# Designing a minibinder for YdzF

The target is the putative HTH-type transcriptional regulator YdzF from Actinomycetes.

Target sequence: MRGLAEPQCPVDTAMGVLSGRWKGSILWRLHENGAMRPGELRREISGVSEAVLLRQLAELVDDGLVVRTDHGTWPLHVSYEISEYGATAGPLVEQLCAWGRAHQARIG

Starting binder: SESARERIAELLREFDFYTSEEIAENLEYLAENLAEFRDPETLDLAERFVNAALEYIEDGDASPERAREYRRKADRLRAIIARARQ

Predicted starting complex, target first:
């Protein structure tokens, strides 16, 4: 039995992008709030460490979904915001959050 | 100057929004630029920033290698502040 080439079902592709442990939450917060500093994101995403958050952000930047801005004036800091391409997933992330919230309310 | 004093105060007010890497970069920036500031209030604020940074490093999010790097930068700035107060 030669395995068939894995189907690239569009839903699986979308879930791969959104189902990283923290990436859905990051994208949702950036969709809702605009540009955010990593400390702000960490405070809003329960349980994520700084090291993990920065790694997830770097991956989102590498995939073109998030833009990192280095504000070169002192005090030195960076911010992240959803990219133009990442924003095309904004309505989907919003609907996923709404469904998740309703599900949480159902199971208490 | 007054601008430096205000910006160090901003670092302290917003300390929780900075990453450990940003804190380290600001420690280094201050070490390179603090020589132009001798007023006691600016030095006191810079020392408070050093103390906050060292406490944050002890919370342990950074790898041991990163933590050692950040501690060296904090200690460098502390030494610069001490010399400026002579």
């Amino acid at each position: 039995m030669r395995g068939l080439a894995e189907p690239q079902c569009p839903v699986d592709t979308a879930m791969g992008v959104l189902s990283g442990r923290w990436k859905g939450s990051i994208l949702w917060r950036l969709h809702e709030n605009g540009a955010m500093r990593p400390g702000e994101l960490r405070r809003e995403i329960s349980g994520v460490s700084e090291a993990v958050l920065l790694r997830q952000l770097a991956e989102l930047v590498d995939d073109g979904l998030v833009v990192r801005t280095d504000h070169g004036t002192w005090p030195l800091h960076v911010s992240y915001e959803i990219s133009e391409y990442g924003a095309t997933a904004g309505p989907l992330v919003e609907q996923l959050c709404a469904w998740g919230r309703a599900h949480q309310a159902r199971i208490g | 100057s007054e601008s430096a004093r205000e910006r160090i105060a901003e670092l302290l007010r917003e300390f929780d929004f900075y990453t450990s890497e940003e804190i380290a970069e600001n420690l280094e920036y201050l070490a390179e630029n603090l020589a132009e500031f001798r007023d006691p209030e600016t030095l006191d604020l810079a020392e408070r920033f050093v103390n906050a940074a060292l406490e944050y490093i002890e919370d342990g999010d950074a790898s041991p290698e990163r933590a050692r790097e950040y501690r060296r930068k904090a200690d460098r700035l502390r030494a610069i502040i001490a010399r400026a107060r002579q």

Every structure and every change in binding described here is computed, not measured.

## Around target E50

Round 1. Would you keep the binder mutation D61→H or drop it?

Prediction: Either way; binding hardly shifts. In a binder loop, D61 hydrogen-bonds to the backbone of target E50, whereas histidine only grazes target R42 and E50. That bond seems dispensable. The starting design remains the baseline, the best design so far.

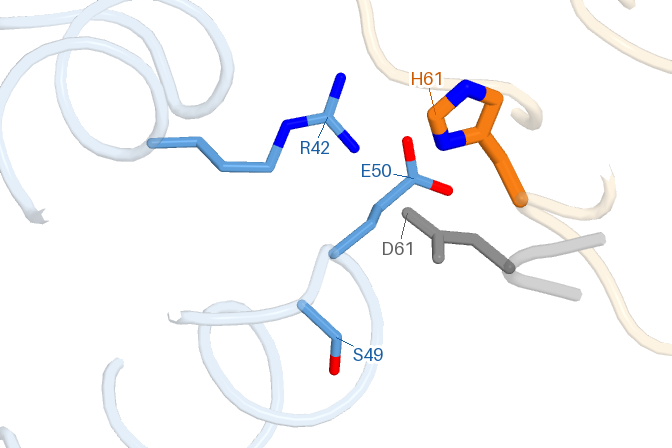
D61→H near target R42, S49 and E50, with the old side chain gray, the new one orange and target residues blue. Here and below, any dashes link polar atoms that lie close in one sampled model; only those that persist from model to model count as bonds in the text.

Round 2. Does S20→Y strengthen or weaken the complex?

Prediction: It does neither, so S20 stays. This helix 2 position keeps its backbone hydrogen bond to target E50 but trades a side-chain bond for packing, while binder D61 loses its bond to E50. The new packing may offset those losses.

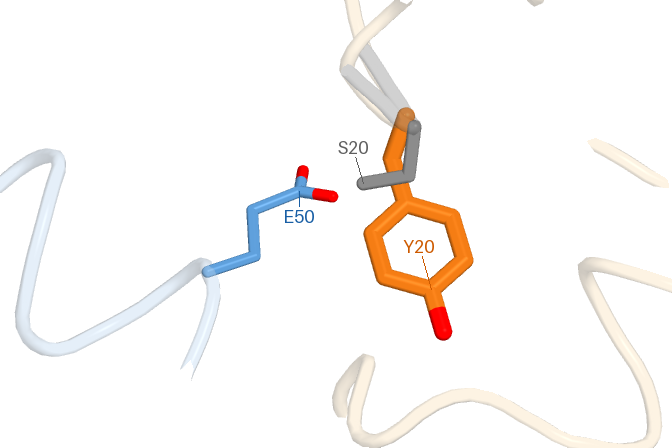
S20→Y beside target E50.

## Target R37 to R43 and the W74 loop

Round 3. Should F17→L be avoided?

Prediction: No, it boosts binding, and L17 joins the baseline. In helix 1, phenylalanine lies against target R37, E40 and R43. Leucine rests on target G39 and E40 and preserves the backbone hydrogen bond with G39. The smaller side chain may fit better, even though binder E10 loses contact with target P75.

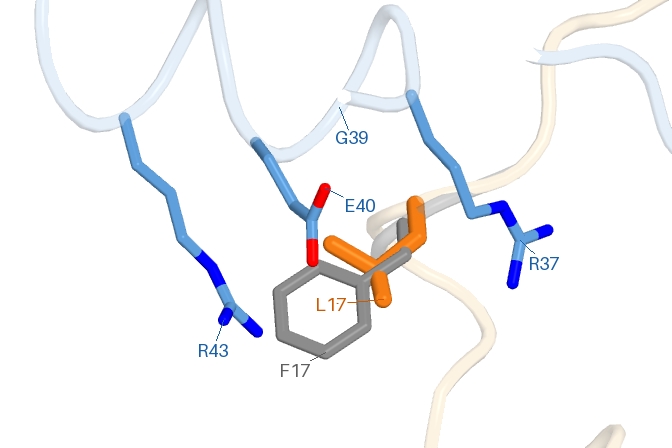
F17→L with target R37, G39, E40 and R43.

Round 4. What would you expect from Y29→D?

Prediction: Expect weaker binding, so Y29 stays. This helix 2 tyrosine packs against target W74. Aspartate still touches W74, hydrogen-bonds to it and reaches target L76, but a small charged group probably suits these nonpolar neighbors less well than an aromatic ring.

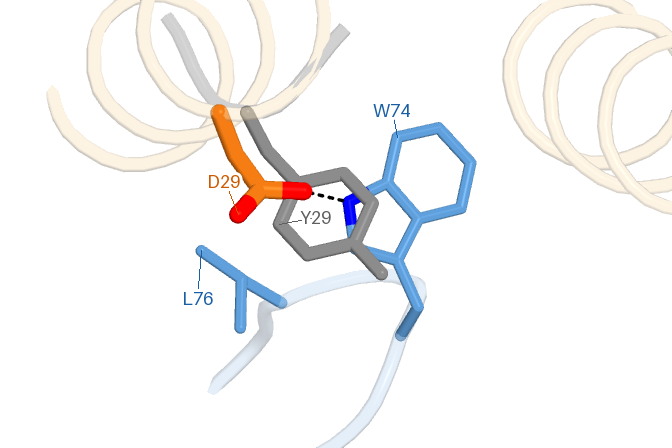
Y29→D with target W74 and L76.

Round 5. Say we engineer E14→N + L30→I into the binder. Gain, loss or no real change?

Prediction: No real change, and neither is kept. Position 14 in helix 1 gives up its salt bridge to target R37. In helix 2, isoleucine meets target W74 as leucine does, and binder Y29 gains contact with target L76.

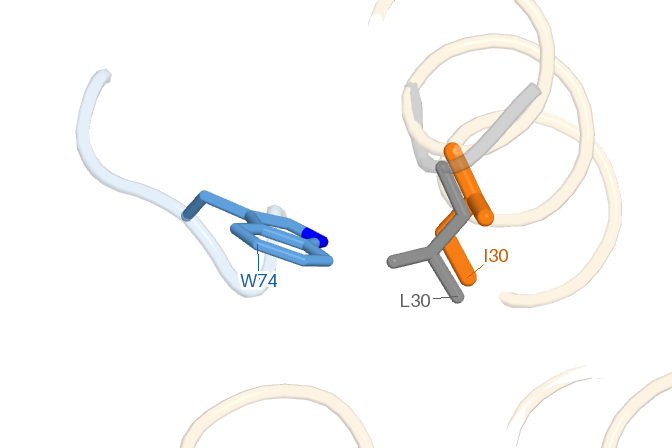
L30→I beside target W74.

Round 6. Would you keep or drop A4→P + L30→I?

Prediction: Either way; binding holds steady and the baseline stands. Alanine and proline alike only brush target W74 from helix 1. I30 again packs against W74, while binder Y29 reaches target L76 and binder F37 reaches W74. Extra contacts need not bring a benefit.

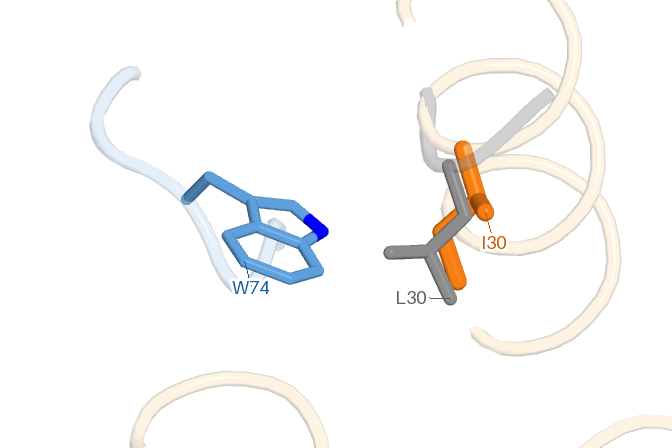
L30→I in this variant, with target W74.

Round 7. Does L17→D + N26→F strengthen or weaken the complex?

Prediction: It weakens it greatly, and both are dropped. In the baseline, L17 lies against target G39 and E40, and N26 in helix 2 hydrogen-bonds to target W74 and the L76 backbone. The variant cannot be placed reliably, so its contacts are unknown. Aspartate might repel E40, and a phenylalanine side chain cannot supply those hydrogen bonds.

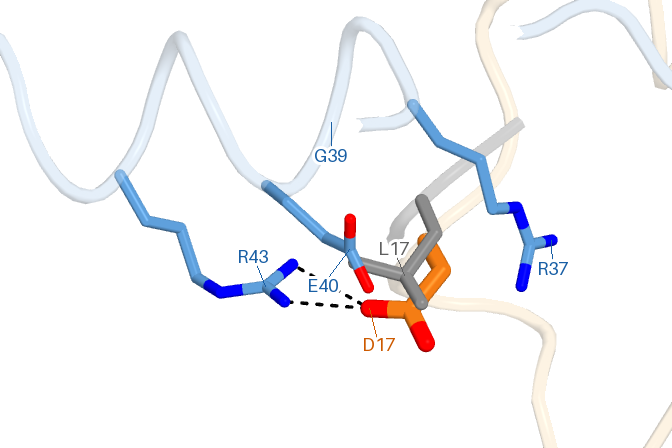
L17→D with target R37, G39, E40 and R43.

## The binder's Y18 loop and its flanking helices

Round 8. Should Y18→A be avoided?

Prediction: Yes, binding drops sharply, so Y18 stays. From the loop between helices 1 and 2, its ring packs against target R37 and H77. With alanine, no dependable arrangement of the complex emerges. Because this mutation comes alone, it suggests that the large side chain is an anchor.

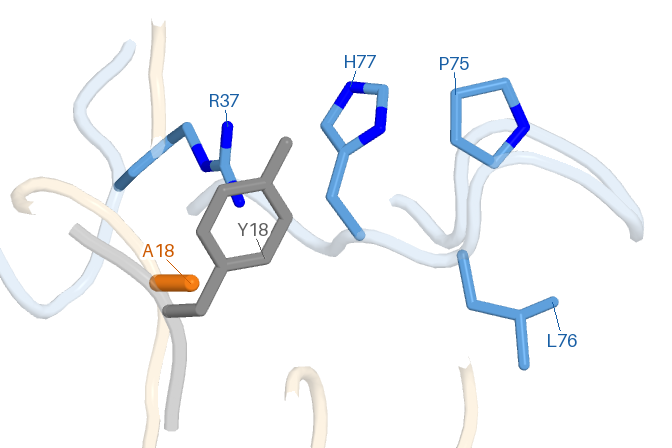
Y18→A with target R37, P75, L76 and H77.

Round 9. What would you expect if the binder carried D16→I?

Prediction: Expect weaker binding, so D16 stays. This helix 1 aspartate only skims target G39 and R43, whereas isoleucine packs against R43. A negative charge near that arginine may be worth more than nonpolar contact.

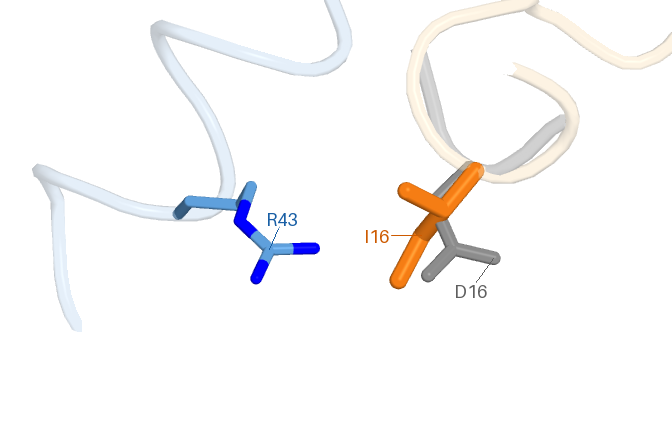
D16→I beside target R43.

Round 10. Say we introduce E25→W + N26→V. Gain, loss or no real change?

Prediction: A large loss, and neither is kept. In helix 2, E25 hardly reaches target L76, while N26 hydrogen-bonds to target W74 and the L76 backbone. The variant's placement is uncertain. Valine's side chain cannot form those bonds and tryptophan adds bulk, so either could be responsible.

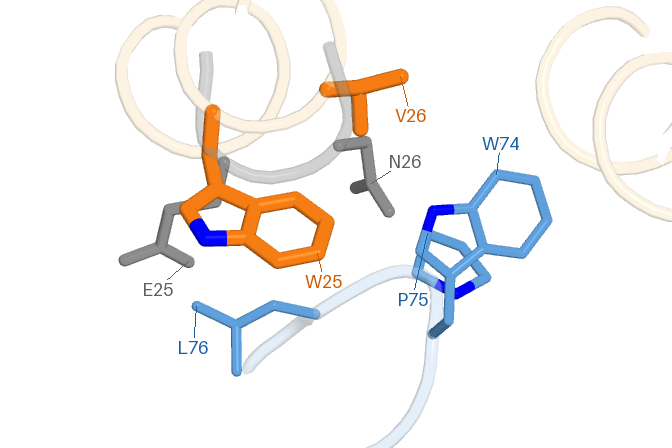
E25→W + N26→V with target W74, P75 and L76.

Round 11. Would you keep E14→D or drop it?

Prediction: Either way; binding is about the same, and E14 stays. The shorter aspartate loses the salt bridge to target R37, and binder D61 no longer sits close to the like charge of target E50. Together with round 5, this suggests the bridge matters little.

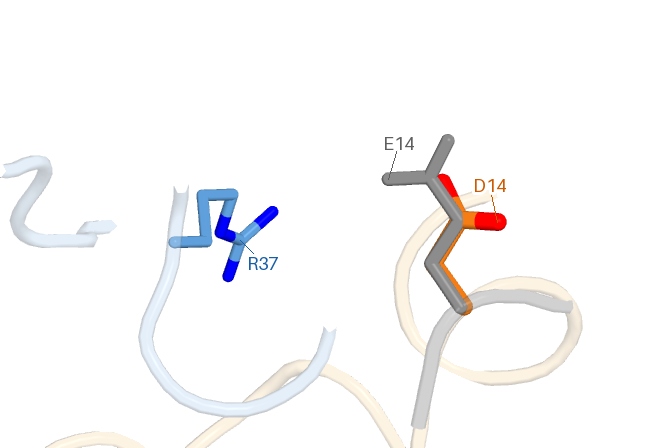
E14→D near target R37.

Round 12. Does Y18→N + T19→F strengthen or weaken the complex?

Prediction: It weakens it severely, and the baseline stands. Y18 normally rests on target R37 and H77, and its loop neighbor T19 nestles against target P38, E50 and L54. The variant yields no trustworthy binding geometry. Losing the tyrosine ring could be enough, as round 8 suggests, though phenylalanine may also crowd the threonine's site.

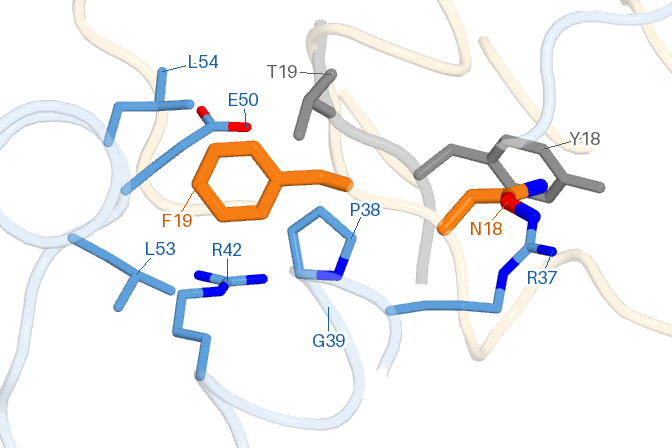
Y18→N + T19→F with target R37, P38, G39, R42, E50, L53 and L54.

## Along binder helices 1 and 2

Round 13. Should R7→G + R66→K be avoided?

Prediction: No, binding improves, and both enter the baseline. In helix 1, R7 packs against target W74 and P75 and hydrogen-bonds to the W74 backbone; glycine scarcely touches either. Binder S3 gains a backbone hydrogen bond to W74, binder E10 regains P75, and binder N26 trades its bond to W74 for packing. Position 66 in helix 4 has no lasting target contact before or after. Removing the long R7 side chain may let the target loop settle differently, but neither mutation is tested alone.

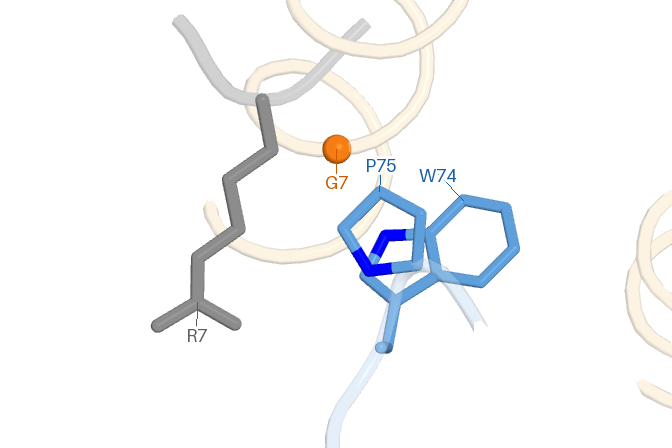
R7→G with target W74 and P75.

Round 14. What would you expect from S1→M + E25→L?

Prediction: Expect much weaker binding, so both are dropped. Position 1 makes no steady target contact in either form, while L25 packs against target L76, which glutamate only grazes. These contacts do not explain the loss.

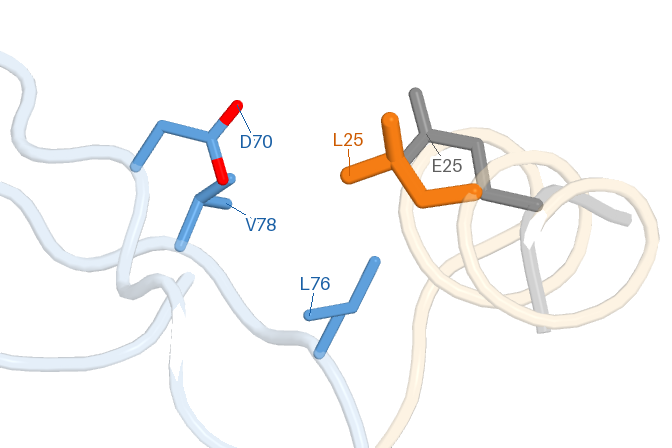
E25→L with target D70, L76 and V78.

Round 15. Say we build in L11→F + L17→E. Gain, loss or no real change?

Prediction: A large loss, so both leucines stay. In helix 1, L11 contacts target W74 and P75, but phenylalanine retains only P75. E17 hydrogen-bonds to the backbones of target G39 and E40 and forms a salt bridge with target R43, while binder D16 loses its own bridge to R43. E17 also sits near the negative charge of E40. Repulsion, competition for the arginine and lost packing could all contribute.

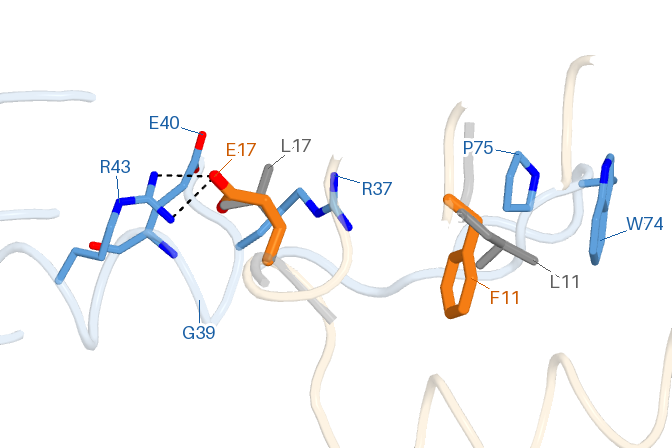
L11→F + L17→E with target R37, G39, E40, R43, W74 and P75.

Round 16. Would you keep or drop T19→K + N26→L?

Prediction: Drop it; binding suffers badly. T19 fits against target P38, E50 and L54, while N26 packs along target W74, P75 and L76 and hydrogen-bonds to the L76 backbone. How the variant docks is unclear. Lysine may be too long for its site, and leucine lacks the amide for that bond.

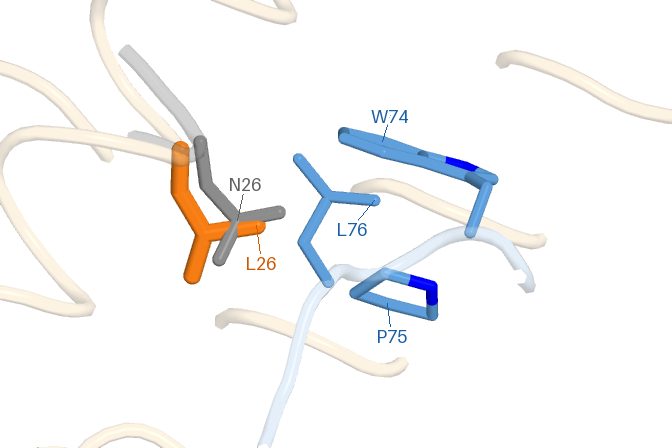
N26→L with target W74, P75 and L76, the variant laid onto the earlier design's pose.

Round 17. Does E2→K + L27→A strengthen or weaken the complex?

Prediction: It strengthens it, and both are kept. Near the binder's N terminus, E2 has no steady target contact, and lysine just brushes target W74 and P75. Position 27 in helix 2 makes no lasting target contact either way. Binder D61 no longer lies close to the like charge of target E50, which may help, but the contacts give no clear explanation.

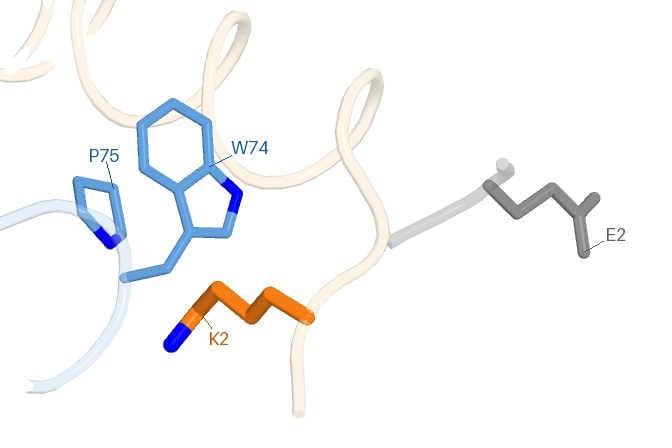
E2→K with target W74 and P75, the old binder laid onto the new pose.

## The whole interface

The best design carries E2→K + R7→G + F17→L + L27→A + R66→K. It is predicted to bind far better than the start, with a confidently modelled interface.

Final binder: SKSAREGIAELLREFDLYTSEEIAENAEYLAENLAEFRDPETLDLAERFVNAALEYIEDGDASPEKAREYRRKADRLRAIIARARQ

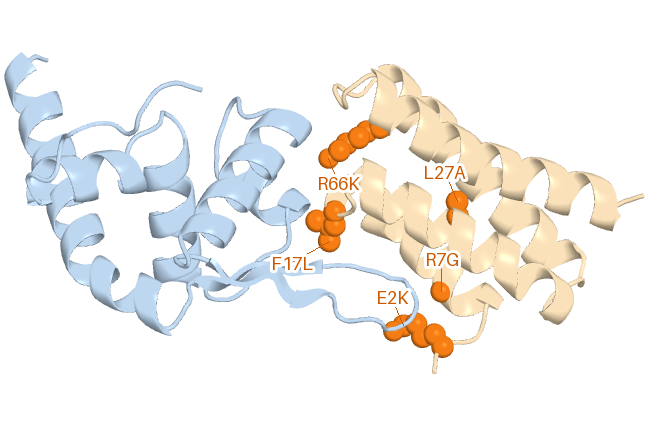
The final complex, with the target pale blue, the binder pale orange and side chains that differ from the start as orange spheres.

The predictions favor a binder that holds the target's W74 loop with nonpolar I8, L11 and L30 (or I30), aromatic Y29, and an N26 amide bonded to the target L76 backbone. They also favor aromatic Y18 against target R37 and H77, leucine at 17 beside target G39 and E40, and acidic D16 near target R43. Compact T19 appears to suit the patch formed by target P38, E50 and L54, although T19, L11 and N26 are only changed in pairs. Binder positions 14, 20 and 61 tolerate the substitutions tried.

The predictions argue against shrinking Y18, placing an acid at 17 or 29, or making 16, 25 or 26 hydrophobic. The warnings for 17, 25 and 26 rest on paired mutations and are less certain.